Fitting a helical minibinder to a TlpA disulfide reductase

A surface that mixes exposed hydrophobic groups with charges of both signs poses a chemical problem: a binder must cover the greasy parts while compensating any polar group it strips of water. Our target, a TlpA family protein disulfide reductase from Acidobacteriota, has such a site. All structures and binding effects here are computed, and none has been tested in an experiment.

Target sequence: MEVLRQKNTPFRALLCTFFAVVFALASQQGFAQGQALREPSALLTDLQGHRHLIEELHGTPAVINFWATWCMPCKSEMPRLVKLQERYPKVRFVAISIDNADTRAKIPALIAKRKFSLTVWQGASADTLKELALGELVPATVILDTDGMLVGRIEGEASEKDIASRLDWLLNGRQGKQPKLVQKNDW

Starting binder, 69 residues: MSPEDRRLLREYLRHMRELHPGEEDADFEAMFRYLIKIAKRDPRLPTPGDKLRFALRVSAPKEFRRRFR

The two are predicted to dock like this:
């Protein structure tokens, strides 16, 4: 009675080929999709001086807007961001200023004048934008899922639809075509 | 700022005051100072005119398209 070794080579080769194909397909999905947003090196604080981290936004979808007090297009999008925050109460909205020491003192008065009711952090810079692959210009917007994974990078002034389309896709079980991961709006 | 940068700032302010009446020169200057540093590093913007157009396009994109394209 000869016990032939079970020939599992075809299944093992098939499994290796399957894993290789799955790995190759995953690597073709683009650089930002399926990536967690890395915490930038900047010391981010609120207006009371308390330290904050972008990673603390995990647990809910998040919209992160980068702006400055001197940025005219940033001021133009403020009413849209306020409206979107009201429309999406399950989403965390945070506006992070790139104002430096010369200009950040203007932040409290500007947000009061403009009725800019988002949570505001400060301490970012052009280097922060580069670390996050947002270029160097404001405004810029990042949209994260509940796990802090990127679902959008928008360079330039965002329309209501630019943000809402990504939030709707995310909140509707990711049904339908995912909006572009990277969008560079006209300047 | 260099003499060239001051010339570009004067032209930028002239346009921005017209495009955004009611905004302050201090904000225009802060934005220009930010943008000119970026423009100086961009080899696609070799001339002073290219740098100025870049700064205006970023600062007032809708108004720039109506007036300068």
């Amino acid at each position: 009675m000869e016990v032939l070794r079970q020939k599992n080579t075809p299944f093992r080769a098939l499994l290796c080929t399957f894993f290789a194909v799955v790995f190759a397909l995953a690597s073709q999905q683009g650089f930002a999709q399926g990536q967690a947003l890395r915490e930038p090196s900047a010391l981010l604080t609120d207006l009371q001086g308390h330290r904050h981290l972008i990673e603390e936004l995990h647990g809910t979808p998040a919209v992160i807007n980068f702006w400055a007090t001197w940025c005219m297009p940033c001021k133009s999008e403020m009413p849209r961001l306020v409206k979107l925050q009201e429309r999406y109460p399950k989403v965390r909205f945070v506006a992070i200023s790139i104002d430096n020491a010369d200009t950040r003192a203007k932040i409290p008065a500007l947000i009061a004048k403009r009725k800019f009711s988002l949570t505001v952090w400060q301490g970012a810079s052009a280097d922060t934008l580069k670390e996050l692959a947002l270029g160097e210009l404001v405004p810029a917007t990042v949209i994260l899922d509940t796990d802090g994974m990127l679902v959008g990078r928008i360079e330039g002034e965002a329309s209501e639809k630019d943000i809402a389309s990504r939030l709707d896709w995310l909140l509707n079980g990711r049904q339908g075509k995912q909006p572009k991961l990277v969008q560079k709006n006209d300047w | 700022m260099s003499p060239e940068d001051r010339r570009l700032l004067r032209e930028y302010l002239r346009h921005m005051r017209e495009l955004h009446p009611g905004e302050e020169d201090a904000d225009f200057e802060a934005m220009f100072r930010y943008l000119i540093k970026i423009a100086k590093r961009d080899p696609r913007l070799p001339t002073p005119g290219d740098k100025l157009r870049f700064a205006l396009r970023v600062s007032a994109p809708k108004e720039f398209r109506r007036r300068f394209r």

The binder's second helix lays D27, A30, M31 and Y34 against target W70, while binder H20, E23 and F28 gather around target M72. Binder E23 and D27 pair with basic target residues, and the third and fourth helices reach target L137, D186 and W187. Each variant is made from, and compared with, the best design so far, called the template.

We begin with D27W. The aspartate rests on target W70 and forms salt bridges with target K75 and K106. The variant is a far poorer predicted binder. Tryptophan touches target T69, K75 and L110, but these contacts apparently cannot replace the charge pairing and the fit against W70.

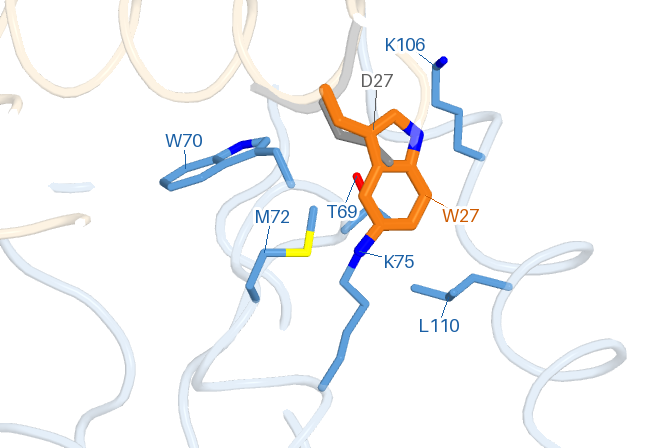
D27W near target W70, K75, K106 and L110, with the old side chain gray, the new one orange and target residues blue. In every panel, a dashed line is a polar contact in that particular model; some don't hold up in repeat predictions, and the text doesn't count them.

Y34W replaces a tyrosine that contacts target W70, I98, A126 and E136 and hydrogen bonds to the E136 backbone. Predicted binding is essentially unchanged, and the template stays. Tryptophan keeps W70 and I98 and reaches target L137 and V138, so new packing may offset the lost hydrogen bond.

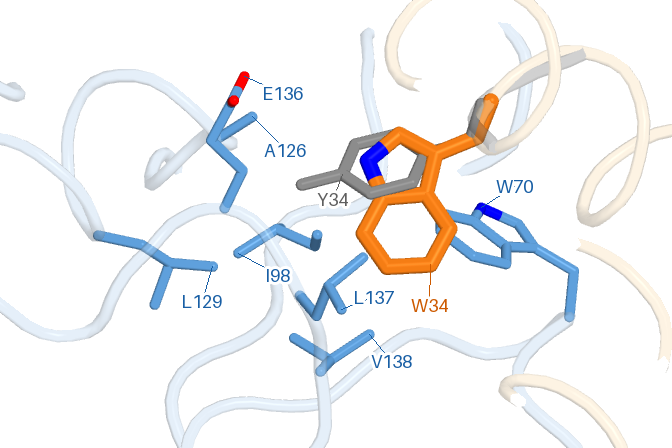
Y34W among target W70, I98, E136, L137 and V138.

H20R and E24D both alter the loop before helix 2, where the histidine touches target M72 and the glutamate has no lasting partner. This is a better predicted binder, and it becomes the template. Arginine still lies against M72, and D24 makes no steady contact. Farther away, binder R65 switches from target D186 to E157, which binder K62 also meets. The local contacts do not explain the gain, and neither mutation can be credited alone.

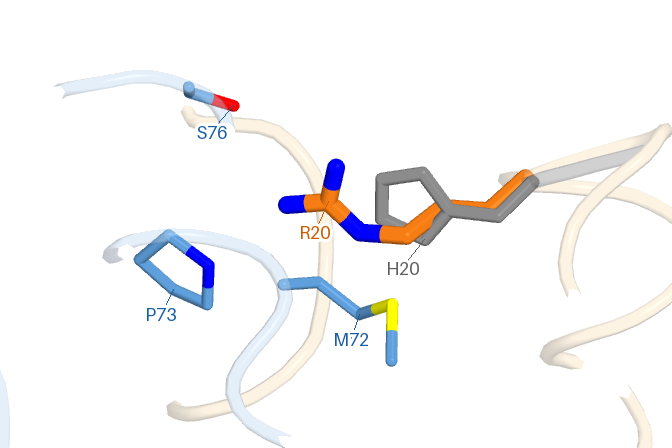
H20R beside target M72, P73 and S76.

A26R and D27P change neighbors in helix 2. The alanine grazes target K106, and the aspartate contacts target W70 and M72 while pairing with K75 and K106. Predicted binding falls sharply. Arginine finds no stable partner, proline keeps only W70, and binder E23 loses target M72 and K75. Lost charge pairing is a plausible cause, perhaps aggravated by adding a positive charge near lysines.

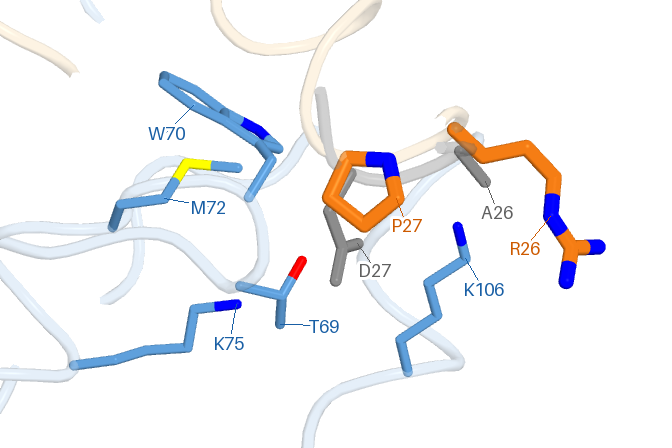
A26R and D27P near target W70, M72, K75 and K106.

A26S comes with R65P. The alanine only brushes target K106, whereas the arginine, in helix 4, pairs with target E157 and leans on W187. The result is a poorer predicted binder. Serine hydrogen bonds to K106, but proline has no steady target contact, and binder E23 loses its salt bridges. These losses probably outweigh the new bond.

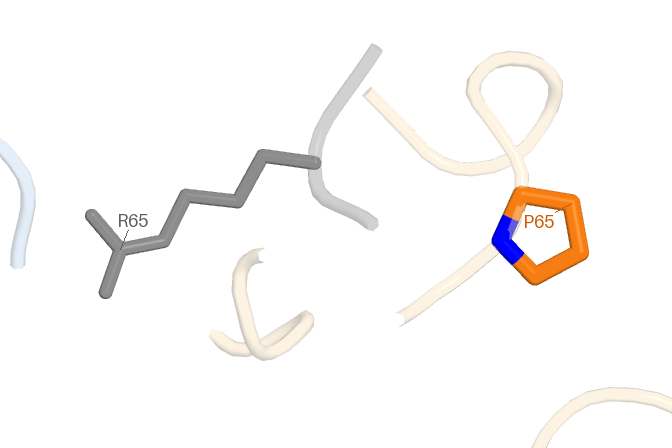
R65P, with the old binder laid onto the new pose and no target residue close enough to draw.

Y34I puts a branched aliphatic group in place of the ring that spans target W70, I98, A126 and E136. It makes a much poorer predicted binder. Isoleucine reaches only W70, and binder F54 leaves target L137. Since tryptophan is tolerated here, the reach of a large ring seems to matter more than the hydroxyl.

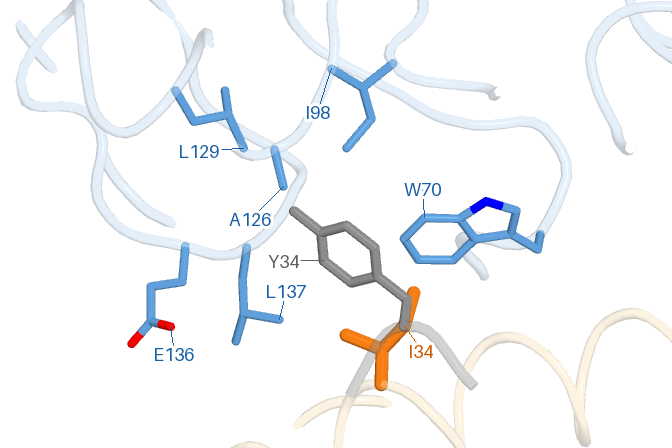
Y34I among target W70, I98, A126, E136 and L137.

Y34P with R65N removes that same ring along with the arginine that holds target E157 and W187. The variant is a poorer predicted binder. Proline touches only target W70, and asparagine has no lasting contact, so either mutation could contribute. Binder L35 and I38 settle onto target L137, which may be why the decline is smaller than with Y34I.

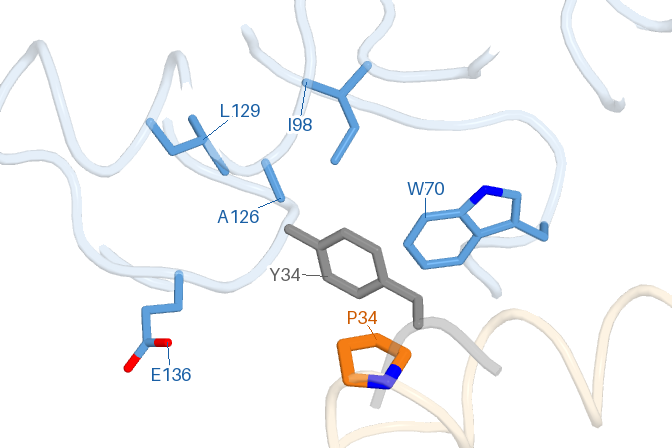
Y34P among target W70, I98, A126 and E136.

M31Q changes a helix 2 methionine lying against target W70, C71, M72 and P73. A better predicted binder results, and it becomes the template, retaining R20 and D24. Glutamine still contacts W70 and M72 and adds a hydrogen bond to the M72 backbone. It is similar to methionine in length, so it likely preserves much of the fit while its amide satisfies a polar group within a greasy patch.

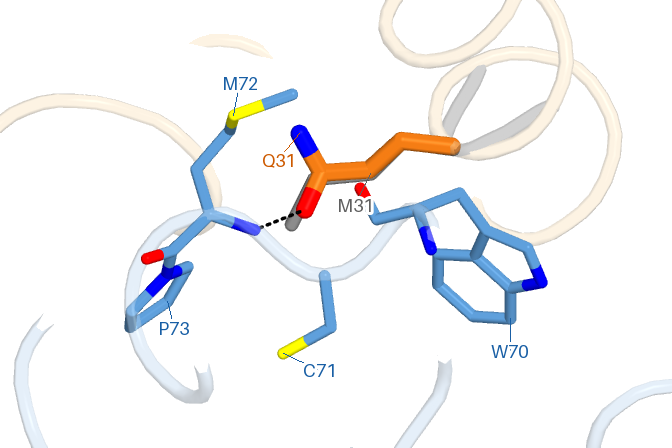
M31Q against target W70, C71, M72 and P73.

D27V and F54Y replace the aspartate paired with target K75 and K106 and a helix 3 phenylalanine resting on target L137. Together they give a far poorer predicted binder. Valine keeps contact with target W70 but cannot form salt bridges, and tyrosine scarcely reaches L137. Binder E23 and R65 also lose their pairings with target R114 and E157, respectively. Both charge and packing may contribute.

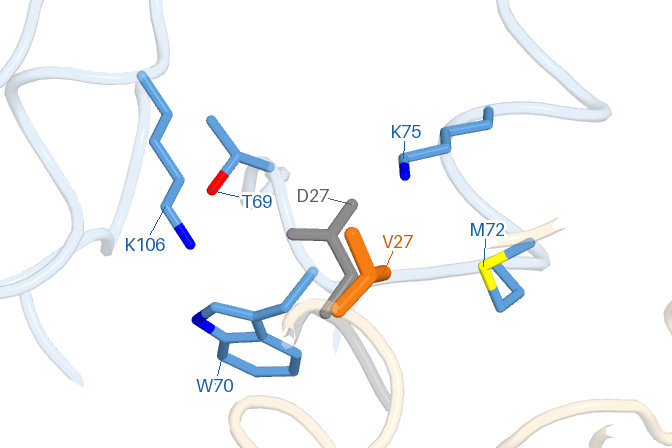
D27V near target W70, K75 and K106.

A26Y enlarges the alanine at the edge of target K106, while Q31M reverts the glutamine bonded to the target M72 backbone. Predicted binding weakens. Tyrosine contacts target T103 and K106 and hydrogen bonds to the D102 backbone, but methionine gives up the bond to M72. The reversion is a likely cause given the M31Q result, although the tyrosine's own effect is unknown.

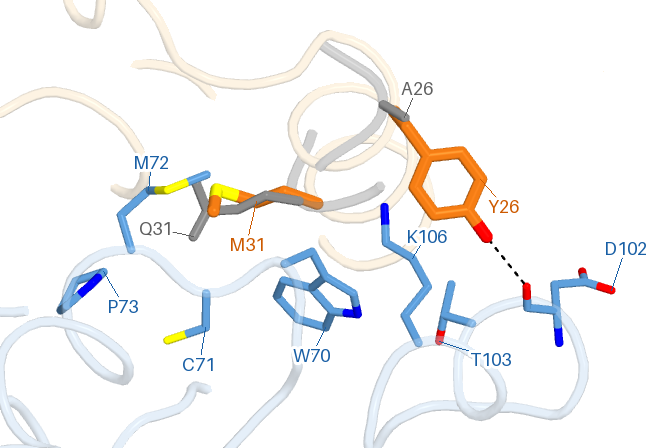
Q31M and A26Y with target W70, M72, D102, T103 and K106.

R20I exchanges the loop arginine that lies on target M72. The variant is neither a better nor a poorer predicted binder, so R20 stays. Isoleucine also touches M72, suggesting that this contact does not need a positive charge.

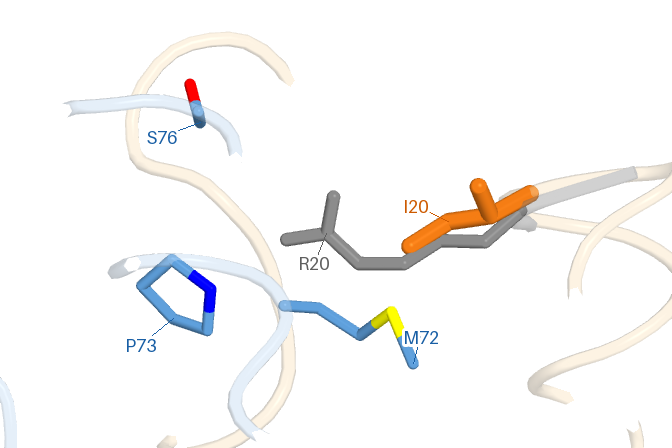
R20I beside target M72, P73 and S76.

M16W enlarges a helix 1 residue that only skims target M72. This gives a poorer predicted binder. Tryptophan does settle against M72, but binder R20 and E23 lose their contact with it. The large ring may simply displace groups that already cover this methionine.

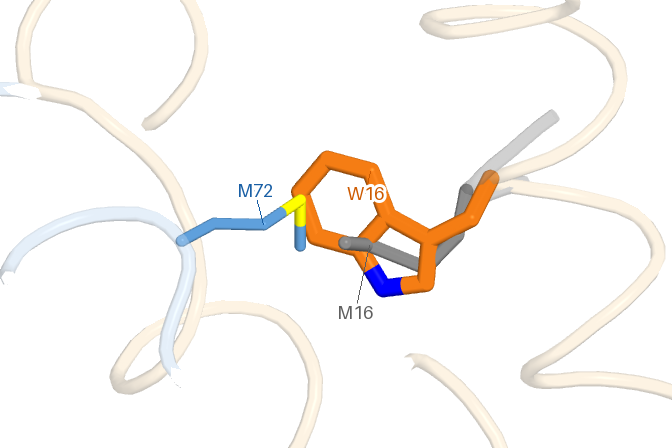
M16W beside target M72.

E23D shortens the loop glutamate that touches target M72 and pairs with K75 and R114, while D27I removes the acid facing target K75 and K106. The variant is a far poorer predicted binder. Its placement on the target is too uncertain to assign contacts, so disrupted charge pairing is only a conjecture.

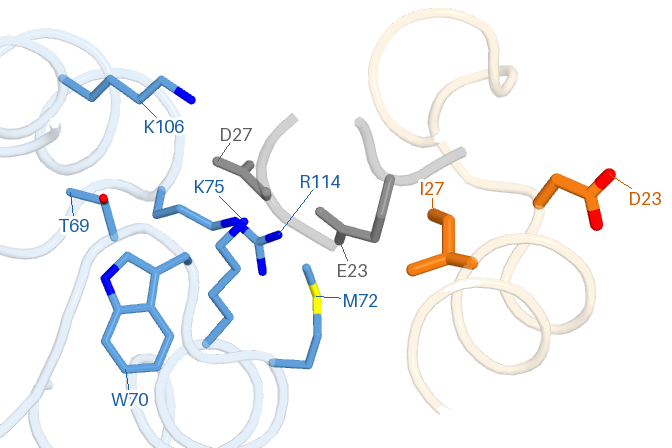
E23D and D27I laid onto the earlier design's pose, near target K75, K106 and R114.

S59W replaces a helix 3 serine that hardly reaches target M72 and P73. Predicted binding declines. Tryptophan covers target W70, M72 and P73, but binder E23 loses its salt bridges, and the hydrogen bond from binder Q31 moves from the M72 backbone to that of W70. The added bulk seems to disturb existing interactions.

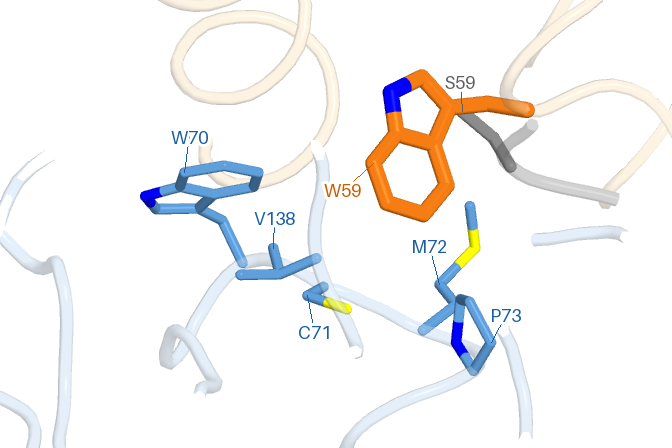
S59W near target W70, M72, P73 and V138.

R20M and D27P replace the arginine on target M72 and the aspartate that meets target W70, K75 and K106. The variant is a comparable predicted binder, and the template is kept. Methionine holds M72, while proline touches W70 and M72 without any salt bridge. Unlike in the A26R and D27P variant, binder E23 keeps its pairing with K75. Proline is often tolerated near the start of a helix, and its packing may compensate here, but the two designs also differ at positions 20, 26 and 31, so the cause is unresolved.

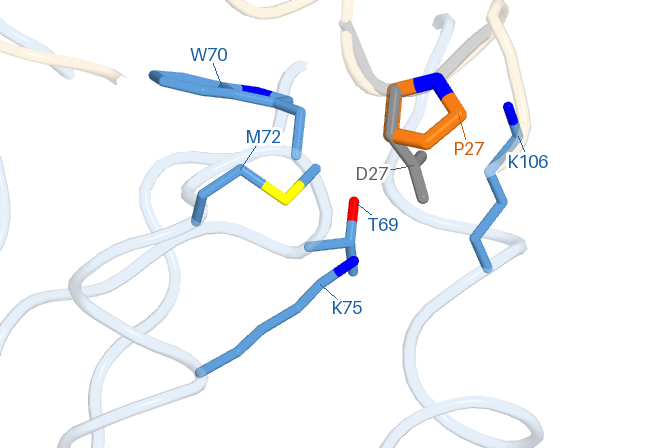
D27P near target W70, M72, K75 and K106.

The best design overall carries H20R, E24D and M31Q. It is a far better predicted binder than the start, and its interface is modeled with confidence.

Final sequence: MSPEDRRLLREYLRHMRELRPGEDDADFEAQFRYLIKIAKRDPRLPTPGDKLRFALRVSAPKEFRRRFR

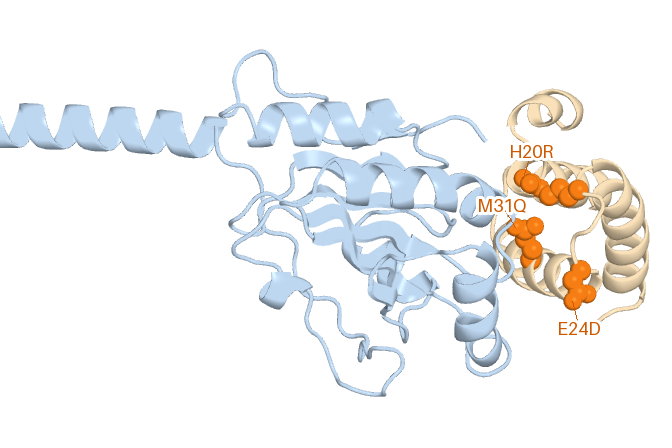
The final complex, with the target pale blue, the binder pale orange and the side chains changed by H20R, E24D and M31Q as orange spheres.

The predictions favor a binder whose second helix covers target W70 and M72. At binder position 31 they prefer glutamine, which both packs and bonds to the target backbone. At 34 they favor a large aromatic, tyrosine or tryptophan, that reaches past W70 to target I98. Position 20 accepts arginine or isoleucine against M72, and methionine in the one pairing tried.

Around this core, the predictions favor binder E23 and D27 facing target K75, K106 and R114. Every variant lacking D27 fares much worse except the one combining proline with R20M, so the acid is the safer choice without being indispensable. Binder F54 on target L137 and binder R65 on target E157 and W187 also look worth keeping, although neither is mutated alone. The things to avoid are short side chains at 34 and tryptophan at 16, 27 or 59, where new contacts come at the expense of existing ones.